The target was an SH3 domain-containing protein from Oscillatoriales.

Target sequence: MPPTEGCKVVMAIVSDPNPPLNVRSAPIVADGNIVGKVNNGTYVTVTEEQNGWLRIDDPAGWISKQNTQTTCSQVTEQINFAPNGNSAIIRGQIIGPGSHKYLLSASAGQTIKVIKLNPEGVFPAIIDPDGNILAGNPYTDADRNEWTGTLPVTGDYSLQMDSNFRGFDYQFSVEVN

Starting minibinder: KMSREKIKEMIKDRLEFIEMFSKSTIVILEENEGDGSTEFIRDNLRIIERAIESIDILLELLE

The predicted pose of the binder on its target:
């Protein structure tokens, strides 16, 4: 099981190959313990995770995690380029609430290029070490597909994906010269 | 720029999230006494707070 302190699941999408997904009174398959059903594509809040089962609250009970899509609500990761490399492809998924942040150390005067690789995804907010958004503001610049810019300060930059309060897959490339 | 209809849709999405996580919080209060239940409640409240903050920004855009 993934570590709970590093990956918290707060919402799941029901995705059962044999729908609808049974909701059970305990985190185990047992005769007579089905108390409800949830259709595929339904978003459910998760209040507890136990041994591959998720506790949900509407209808109240337990569902098998294997029959859902889930992701970590919060992600913070350092971008690491290959040796002698200067680019990377970052991909992931937001389901429900959450914020995924990708960190990059860079020097003032370097050029960054960020390209959204999946058309239905979201372009990241590009945030400098002082907290200024250089591009990709989720409210005023959300439809952006690419950005090239000169980095204004030396320090740690972040490329941040915030929830749209639904869910999306994202994939983008980052190149620094 | 976003249309007024799109902004209203986004506000509705956030309100639905607030409703879902408020309901989840009530369930936690009514059913759970174990370790960490207050932390789940606080996490739900942080999610709600972020949704409210987003609604406030969206309301400014409707002007």
């Amino acid at each position: 099981m993934p570590p709970t302190e590093g990956c918290k699941v707060v919402m799941a999408i029901v995705s059962d190959p044999n729908p609808p997904l049974n909701v059970r009174s305990a985190p185990i398959v047992a005769d007579g313990n089905i108390v409800g059903k949830v259709n595929n594509g339904t978003y459910v809040t998760v209040t507890e995770e136990q041994n591959g089962w998720l506790r949900i609250d509407d209808p109240a009970g337990w569902i098998s995690k294997q029959n859902t899509q889930t992701t970590c609500s919060q992600v913070t990761e350092q971008i690491n380029f290959a040796p002698n490399g200067n680019s990377a492809i970052i991909r992931g998924q937001i389901i429900g609430p959450g914020s995924h942040k990708y960190l990059l150390s860079a020097s003032a005067g370097q050029t960054i290029k960020v390209i959204k690789l999946n058309p239905e995804g979201v372009f990241p907010a590009i945030i400098d070490p002082d907290g200024n958004i250089l591009a990709g503001n989720p409210y005023t610049d959300a439809d952006r597909n690419e950005w090239t810019g000169t980095l204004p300060v030396t320090g740690d930059y972040s490329l941040q994906m915030d929830s749209n309060f639904r869910g999306f897959d994202y994939q983008f490339s980052v190149e620094v010269n | 720029k976003m249309s007024r209809e799109k902004i209203k849709e986004m506000i509705k999405d956030r309100l639905e999230f607030i409703e879902m996580f408020s309901k989840s919080t009530i369930v936690i209060l009514e059913e759970n006494e174990g370790d960490g239940s207050t932390e789940f409640i606080r996490d739900n409240l942080r999610i709600i707070e972020r949704a409210i903050e987003s609604i406030d920004i969206l309301l400014e855009l409707l002007e």

The structures and binding effects described here, however plausible, were computed rather than measured.

The first variant, Glu9Tyr, replaced a glutamate in binder helix 1 that formed a salt bridge with the target's Arg166. It ranked lower than the starting design. The tyrosine found no steady partner, and losing the charge pair probably contributed.

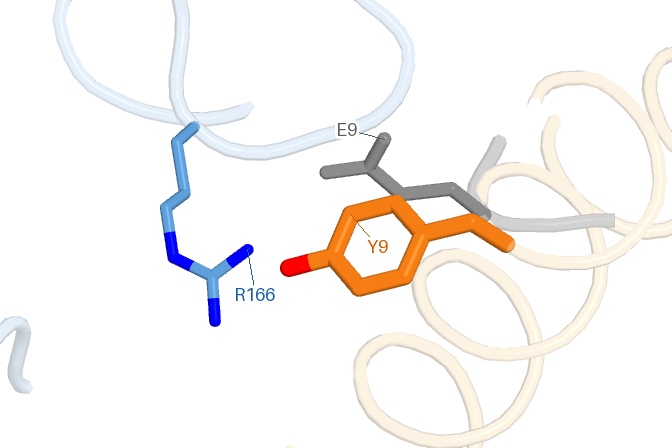
Glu9Tyr beside target Arg166, with the old side chain gray, the new one orange and the target blue. These views use one predicted model apiece and draw its polar contacts as dashes; the description keeps to bonds found in a majority of the models.

Phe40Arg, in helix 2, changed a ring that rested against target Lys8. The calculation favored it, making it the best design so far. The arginine lay against target Val10 and Thr47 and hydrogen-bonded to the Val46 backbone, so a long chain with a polar tip apparently suited this patch.

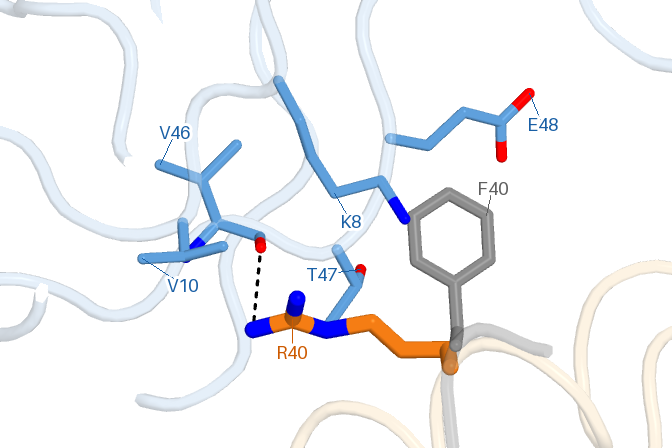
Phe40Arg with target Lys8, Val10, Val46 and Thr47.

With Arg40 carried forward, Phe17Trp enlarged a helix 1 ring that touched target Met11, Gly96, Pro97 and Phe165. This was predicted to destabilize the complex. The indole traded Met11 and Gly96 for Ser163, and nearby binder residues lost contacts with target Asn164 and Arg166, suggesting that it was too bulky.

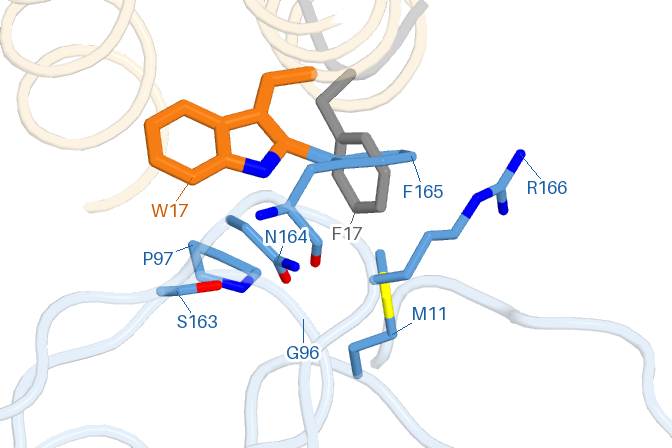
Phe17Trp with target Met11, Pro97, Ser163 and Phe165.

Ala51Val added bulk where helix 2 met target Phe165, and the variant ranked lower. Valine still touched that ring, but binder Arg14 lost its hydrogen bond to the target's Asn164 backbone. The branched side chain may have crowded its neighbors.

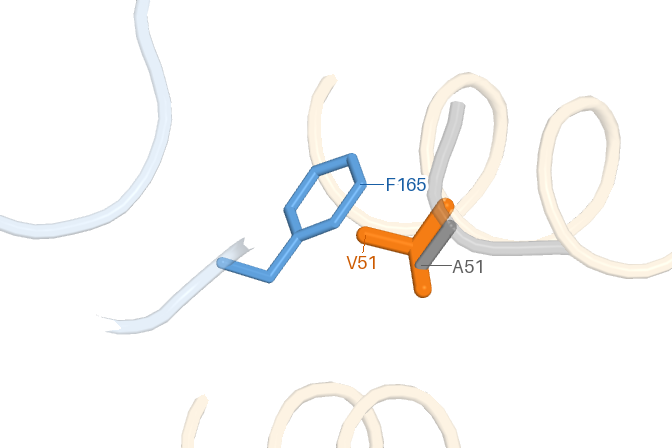
Ala51Val beside target Phe165.

Glu39Leu removed a helix 2 salt bridge to target Lys8. The ranking hardly moved, and Glu39 was kept. Leucine made no lasting contact, so this bridge seemed to be worth little.

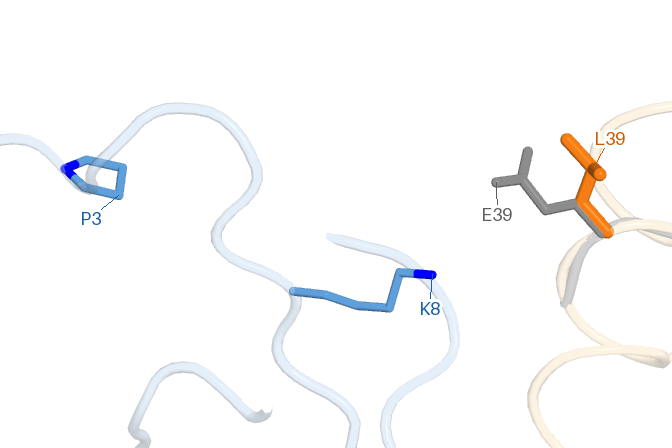
Glu39Leu with target Pro3 and Lys8.

Phe21His/Leu58Met altered both helices, where Phe21 had nestled among target Met11, Thr45 and Pro97 and Leu58 had leaned on target Tyr139. The pair was strongly disfavored. No reliable binding mode emerged. Polar histidine may have suited the largely nonpolar patch poorly, though its effect could not be separated from the methionine's.

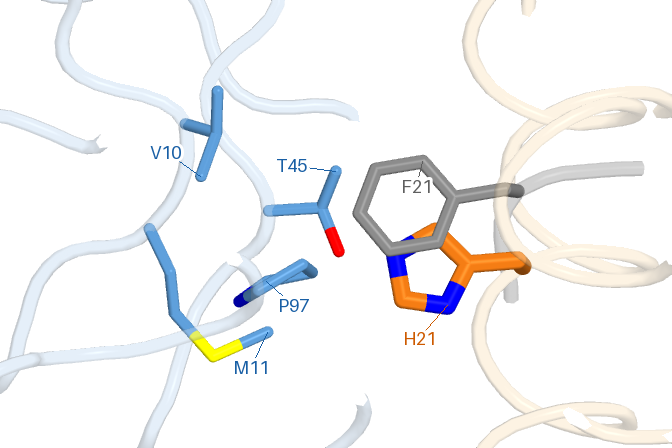
Phe21His with target Val10, Met11, Thr45 and Pro97.

Arg14Leu/Phe21Ile changed the same phenylalanine along with the helix 1 arginine that lay on target Phe165 and bonded to the Asn164 backbone. It ranked far lower, and the binder could not be placed with confidence. Loss of the arginine, the ring or both could have been responsible.

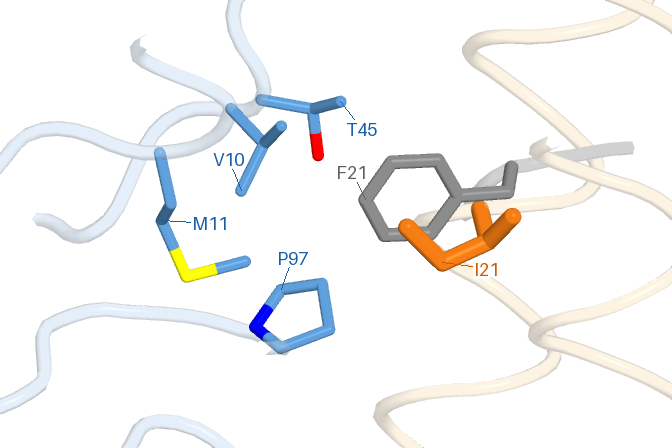
Phe21Ile with target Val10, Met11, Thr45 and Pro97.

Ile47Gln/Leu58Gln put amides where helix 2 touched target Pro97 and Tyr139, respectively. The calculation strongly disfavored this variant and left its docking uncertain. One or both sites probably needed a hydrophobic side chain against the target's ring.

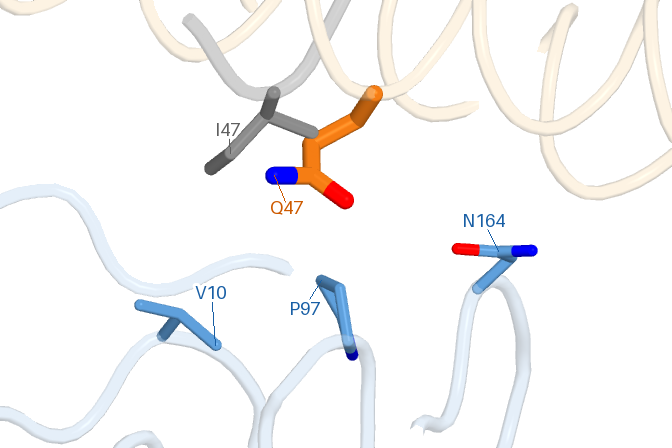
Ile47Gln with target Val10, Pro97 and Asn164.

Arg14Lys exchanged one positive residue for another beside target Asn164 and Phe165. It was predicted to destabilize the complex greatly, and no dependable pose remained. Charge alone appeared insufficient, perhaps because lysine lacks the flat guanidinium group that can both cover a ring and donate hydrogen bonds.

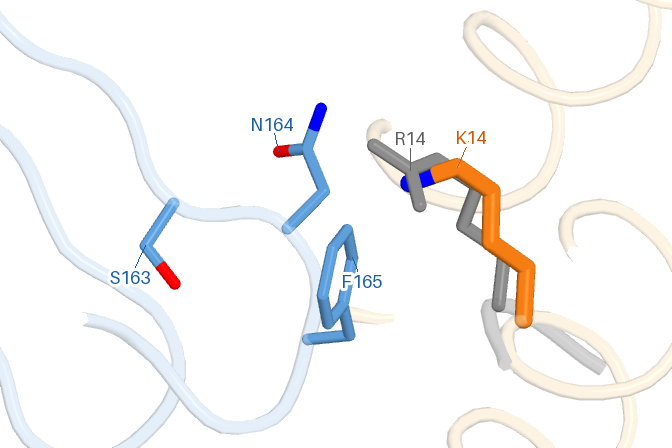
Arg14Lys with target Ser163, Asn164 and Phe165.

Phe21Val/Ala51Leu shrank the side chain facing target Met11, Thr45 and Pro97 and enlarged the one facing Phe165. This variant fell far down the ranking, with no trustworthy placement. A cavity at the first site or crowding at the second was plausible.

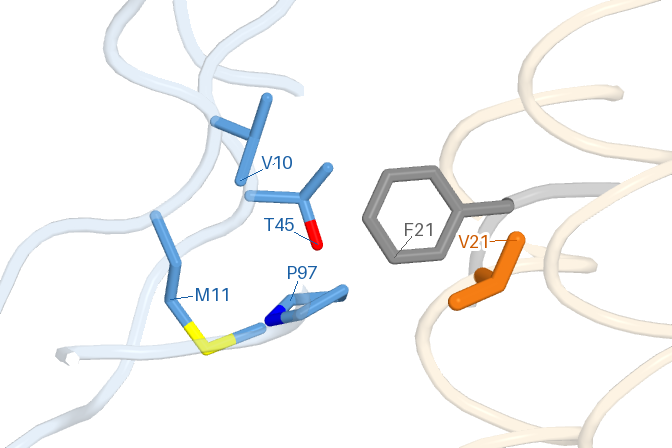
Phe21Val with target Val10, Met11, Thr45 and Pro97.

Arg14Lys/Arg40Gly repeated the lysine beside target Asn164 and Phe165 and removed the side chain reaching target Val10, Val46 and Thr47. It was heavily disfavored, and the binder's position was unresolved. Arg14Lys had done as much alone, so little could be inferred about the glycine.

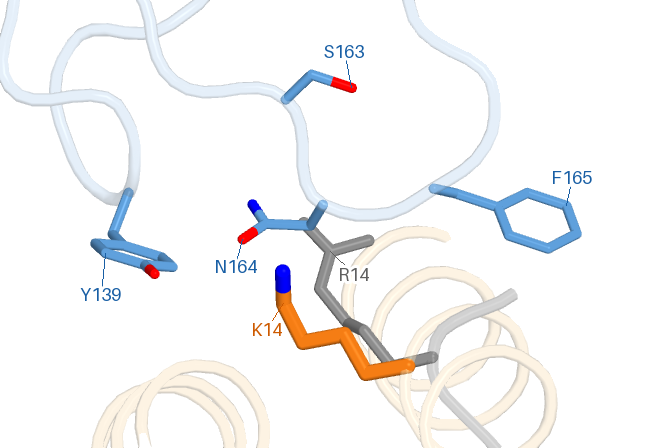
Arg14Lys with target Tyr139, Ser163, Asn164 and Phe165.

Asn44Phe replaced a helix 2 residue that had no steady target contact. Predicted to stabilize the complex, it joined Arg40 in the best design so far. The ring covered target Val10 and Thr47, while binder Ser24 and Arg40 gained hydrogen bonds to target Thr45 and the Val9 backbone, respectively. Burying more nonpolar surface probably outweighed the contacts lost elsewhere, including Glu9's bridge to target Arg166.

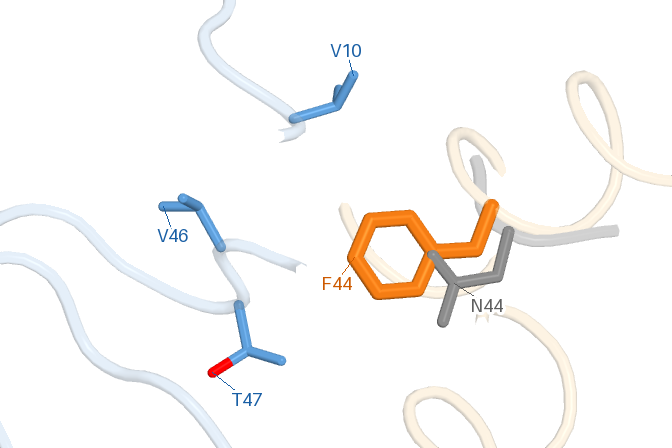
Asn44Phe with target Val10, Val46 and Thr47.

Ala51Phe put a ring in place of the methyl group against target Phe165. The calculation disfavored it. The new side chain reached target Pro97 and Asn164 instead, and binder Arg14 came off Phe165. As with valine, extra volume here seemed to disturb that arginine.

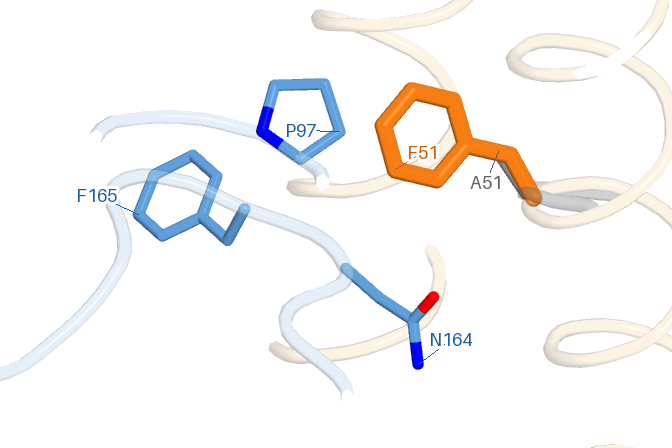
Ala51Phe with target Pro97, Asn164 and Phe165.

Asp13Val/Ile28Leu changed two helix 1 residues, the first salt-bridged to target Arg166 and the second touching target Thr47. The variant ranked higher, and both substitutions were carried forward. Val13 now lay against Arg166, and Leu28 stayed on Thr47. Better nonpolar fit may have helped, but neither substitution could be credited separately.

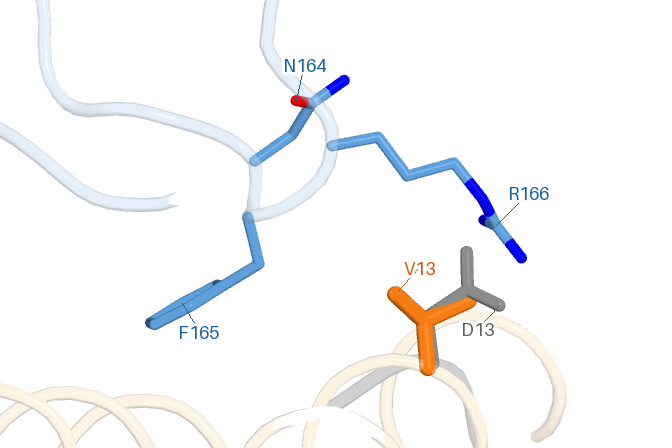
Asp13Val with target Asn164, Phe165 and Arg166.

Met10Glu introduced a charge at a helix 1 position with no consistent target partner. It ranked lower. Glu10 paired with target Arg166, but binder Glu16 and Phe17 lost their contacts with that arginine, and the positive binder Lys6 ended up near it. The new bridge apparently cost more than it supplied.

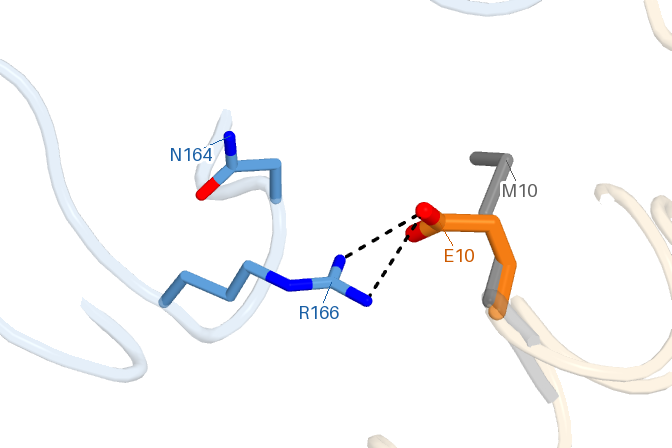
Met10Glu with target Asn164 and Arg166.

Phe17Tyr added a hydroxyl to a ring that by then touched target Met11, Tyr43, Phe165 and Arg166. The substitution was predicted to destabilize the complex. Tyrosine hydrogen-bonded to the Phe165 backbone but exchanged Tyr43 and Arg166 for Gly96 and Pro97, and binder Glu16 lost its bridge to Arg166. Like tryptophan, it seemed to unsettle the surrounding contacts.

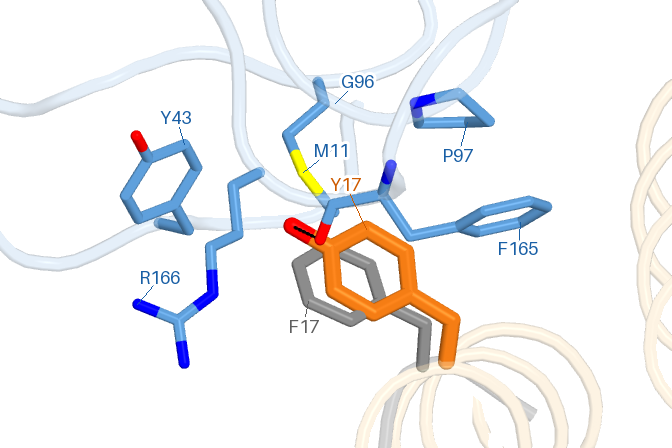
Phe17Tyr with target Met11, Tyr43, Pro97, Phe165 and Arg166.

Ser54His replaced a helix 2 serine hydrogen-bonded to target Tyr139. The calculation was essentially indifferent, so the serine stayed. Histidine kept that bond, added one to target Asp162 and touched Phe165, and these extra contacts left the neutral result unexplained.

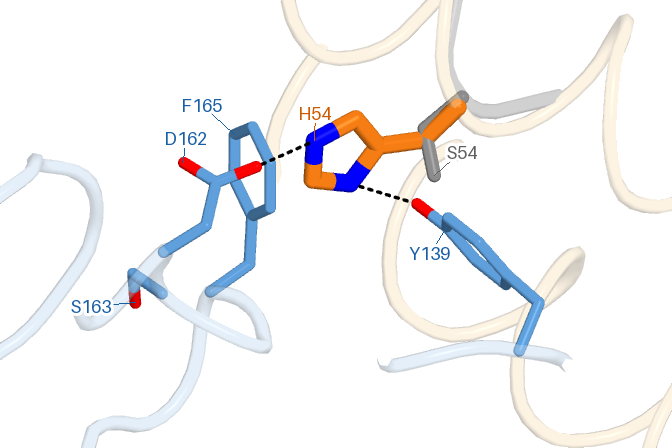
Ser54His with target Tyr139, Asp162 and Phe165.

Asp43Glu lengthened a helix 2 acid that lay against target Lys8 and formed a salt bridge with it. The variant ranked about the same and was not kept. Glutamate touched target Lys8 and Val10 without the bridge, while binder Arg40 left target Thr47, so gains and losses may have cancelled.

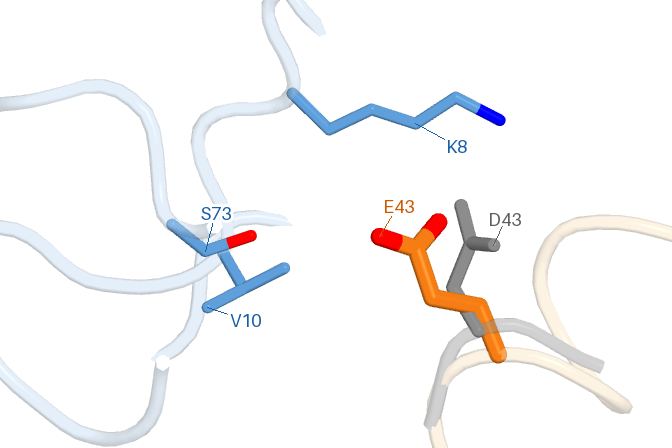
Asp43Glu with target Lys8, Val10 and Ser73.

Phe21Ile/Ser24Gln changed the ring seated among target Val10, Met11, Thr45 and Pro97, together with a helix 1 serine hydrogen-bonded to target Thr45 and Asp57. It ranked far lower. Ile21 only grazed Met11 and Thr45, and Gln24 touched target Thr45, Thr47 and Asp57 without the serine's bonds. An underfilled site would fit every variant lacking Phe21, although each carried a second substitution.

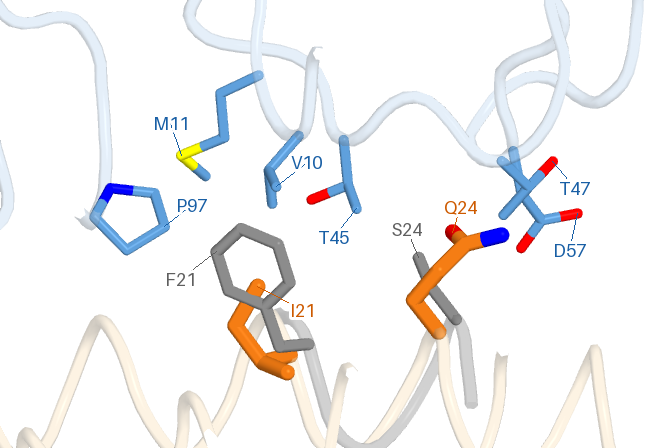
Phe21Ile/Ser24Gln with target Met11, Thr45, Thr47, Asp57 and Pro97.

The best design overall was Asp13Val/Ile28Leu/Phe40Arg/Asn44Phe, which ranked far above the start and had a confidently predicted interface.

Final sequence: KMSREKIKEMIKVRLEFIEMFSKSTIVLLEENEGDGSTERIRDFLRIIERAIESIDILLELLE

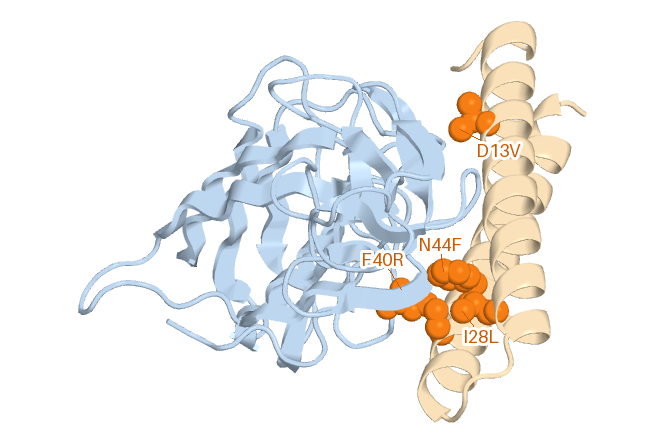
The final complex, with the target pale blue, the binder pale orange and the side chains that differ from the start as orange spheres.

Against this target, the predictions favored two helices covering the largely nonpolar surface around target Val10, Met11, Pro97 and Phe165. On helix 1, that meant arginine rather than lysine at 14, phenylalanine rather than a larger aromatic at 17, and probably phenylalanine at 21, with Val13 and Leu28 favored as a pair. On helix 2, they favored Arg40 reaching the target backbone, Phe44 over target Val10 and Thr47, and a small alanine at 51. Hydrophobic residues at 47 and 58 and a hydrogen-bonding serine at 24 also looked worth keeping, though that evidence came only from double substitutions.

Binder positions 39, 43 and 54 tolerated the changes tried. The predictions argued against adding bulk near target Phe165 from positions 17 or 51, and against gaining a salt bridge or hydrogen bond at the expense of established contacts around target Arg166.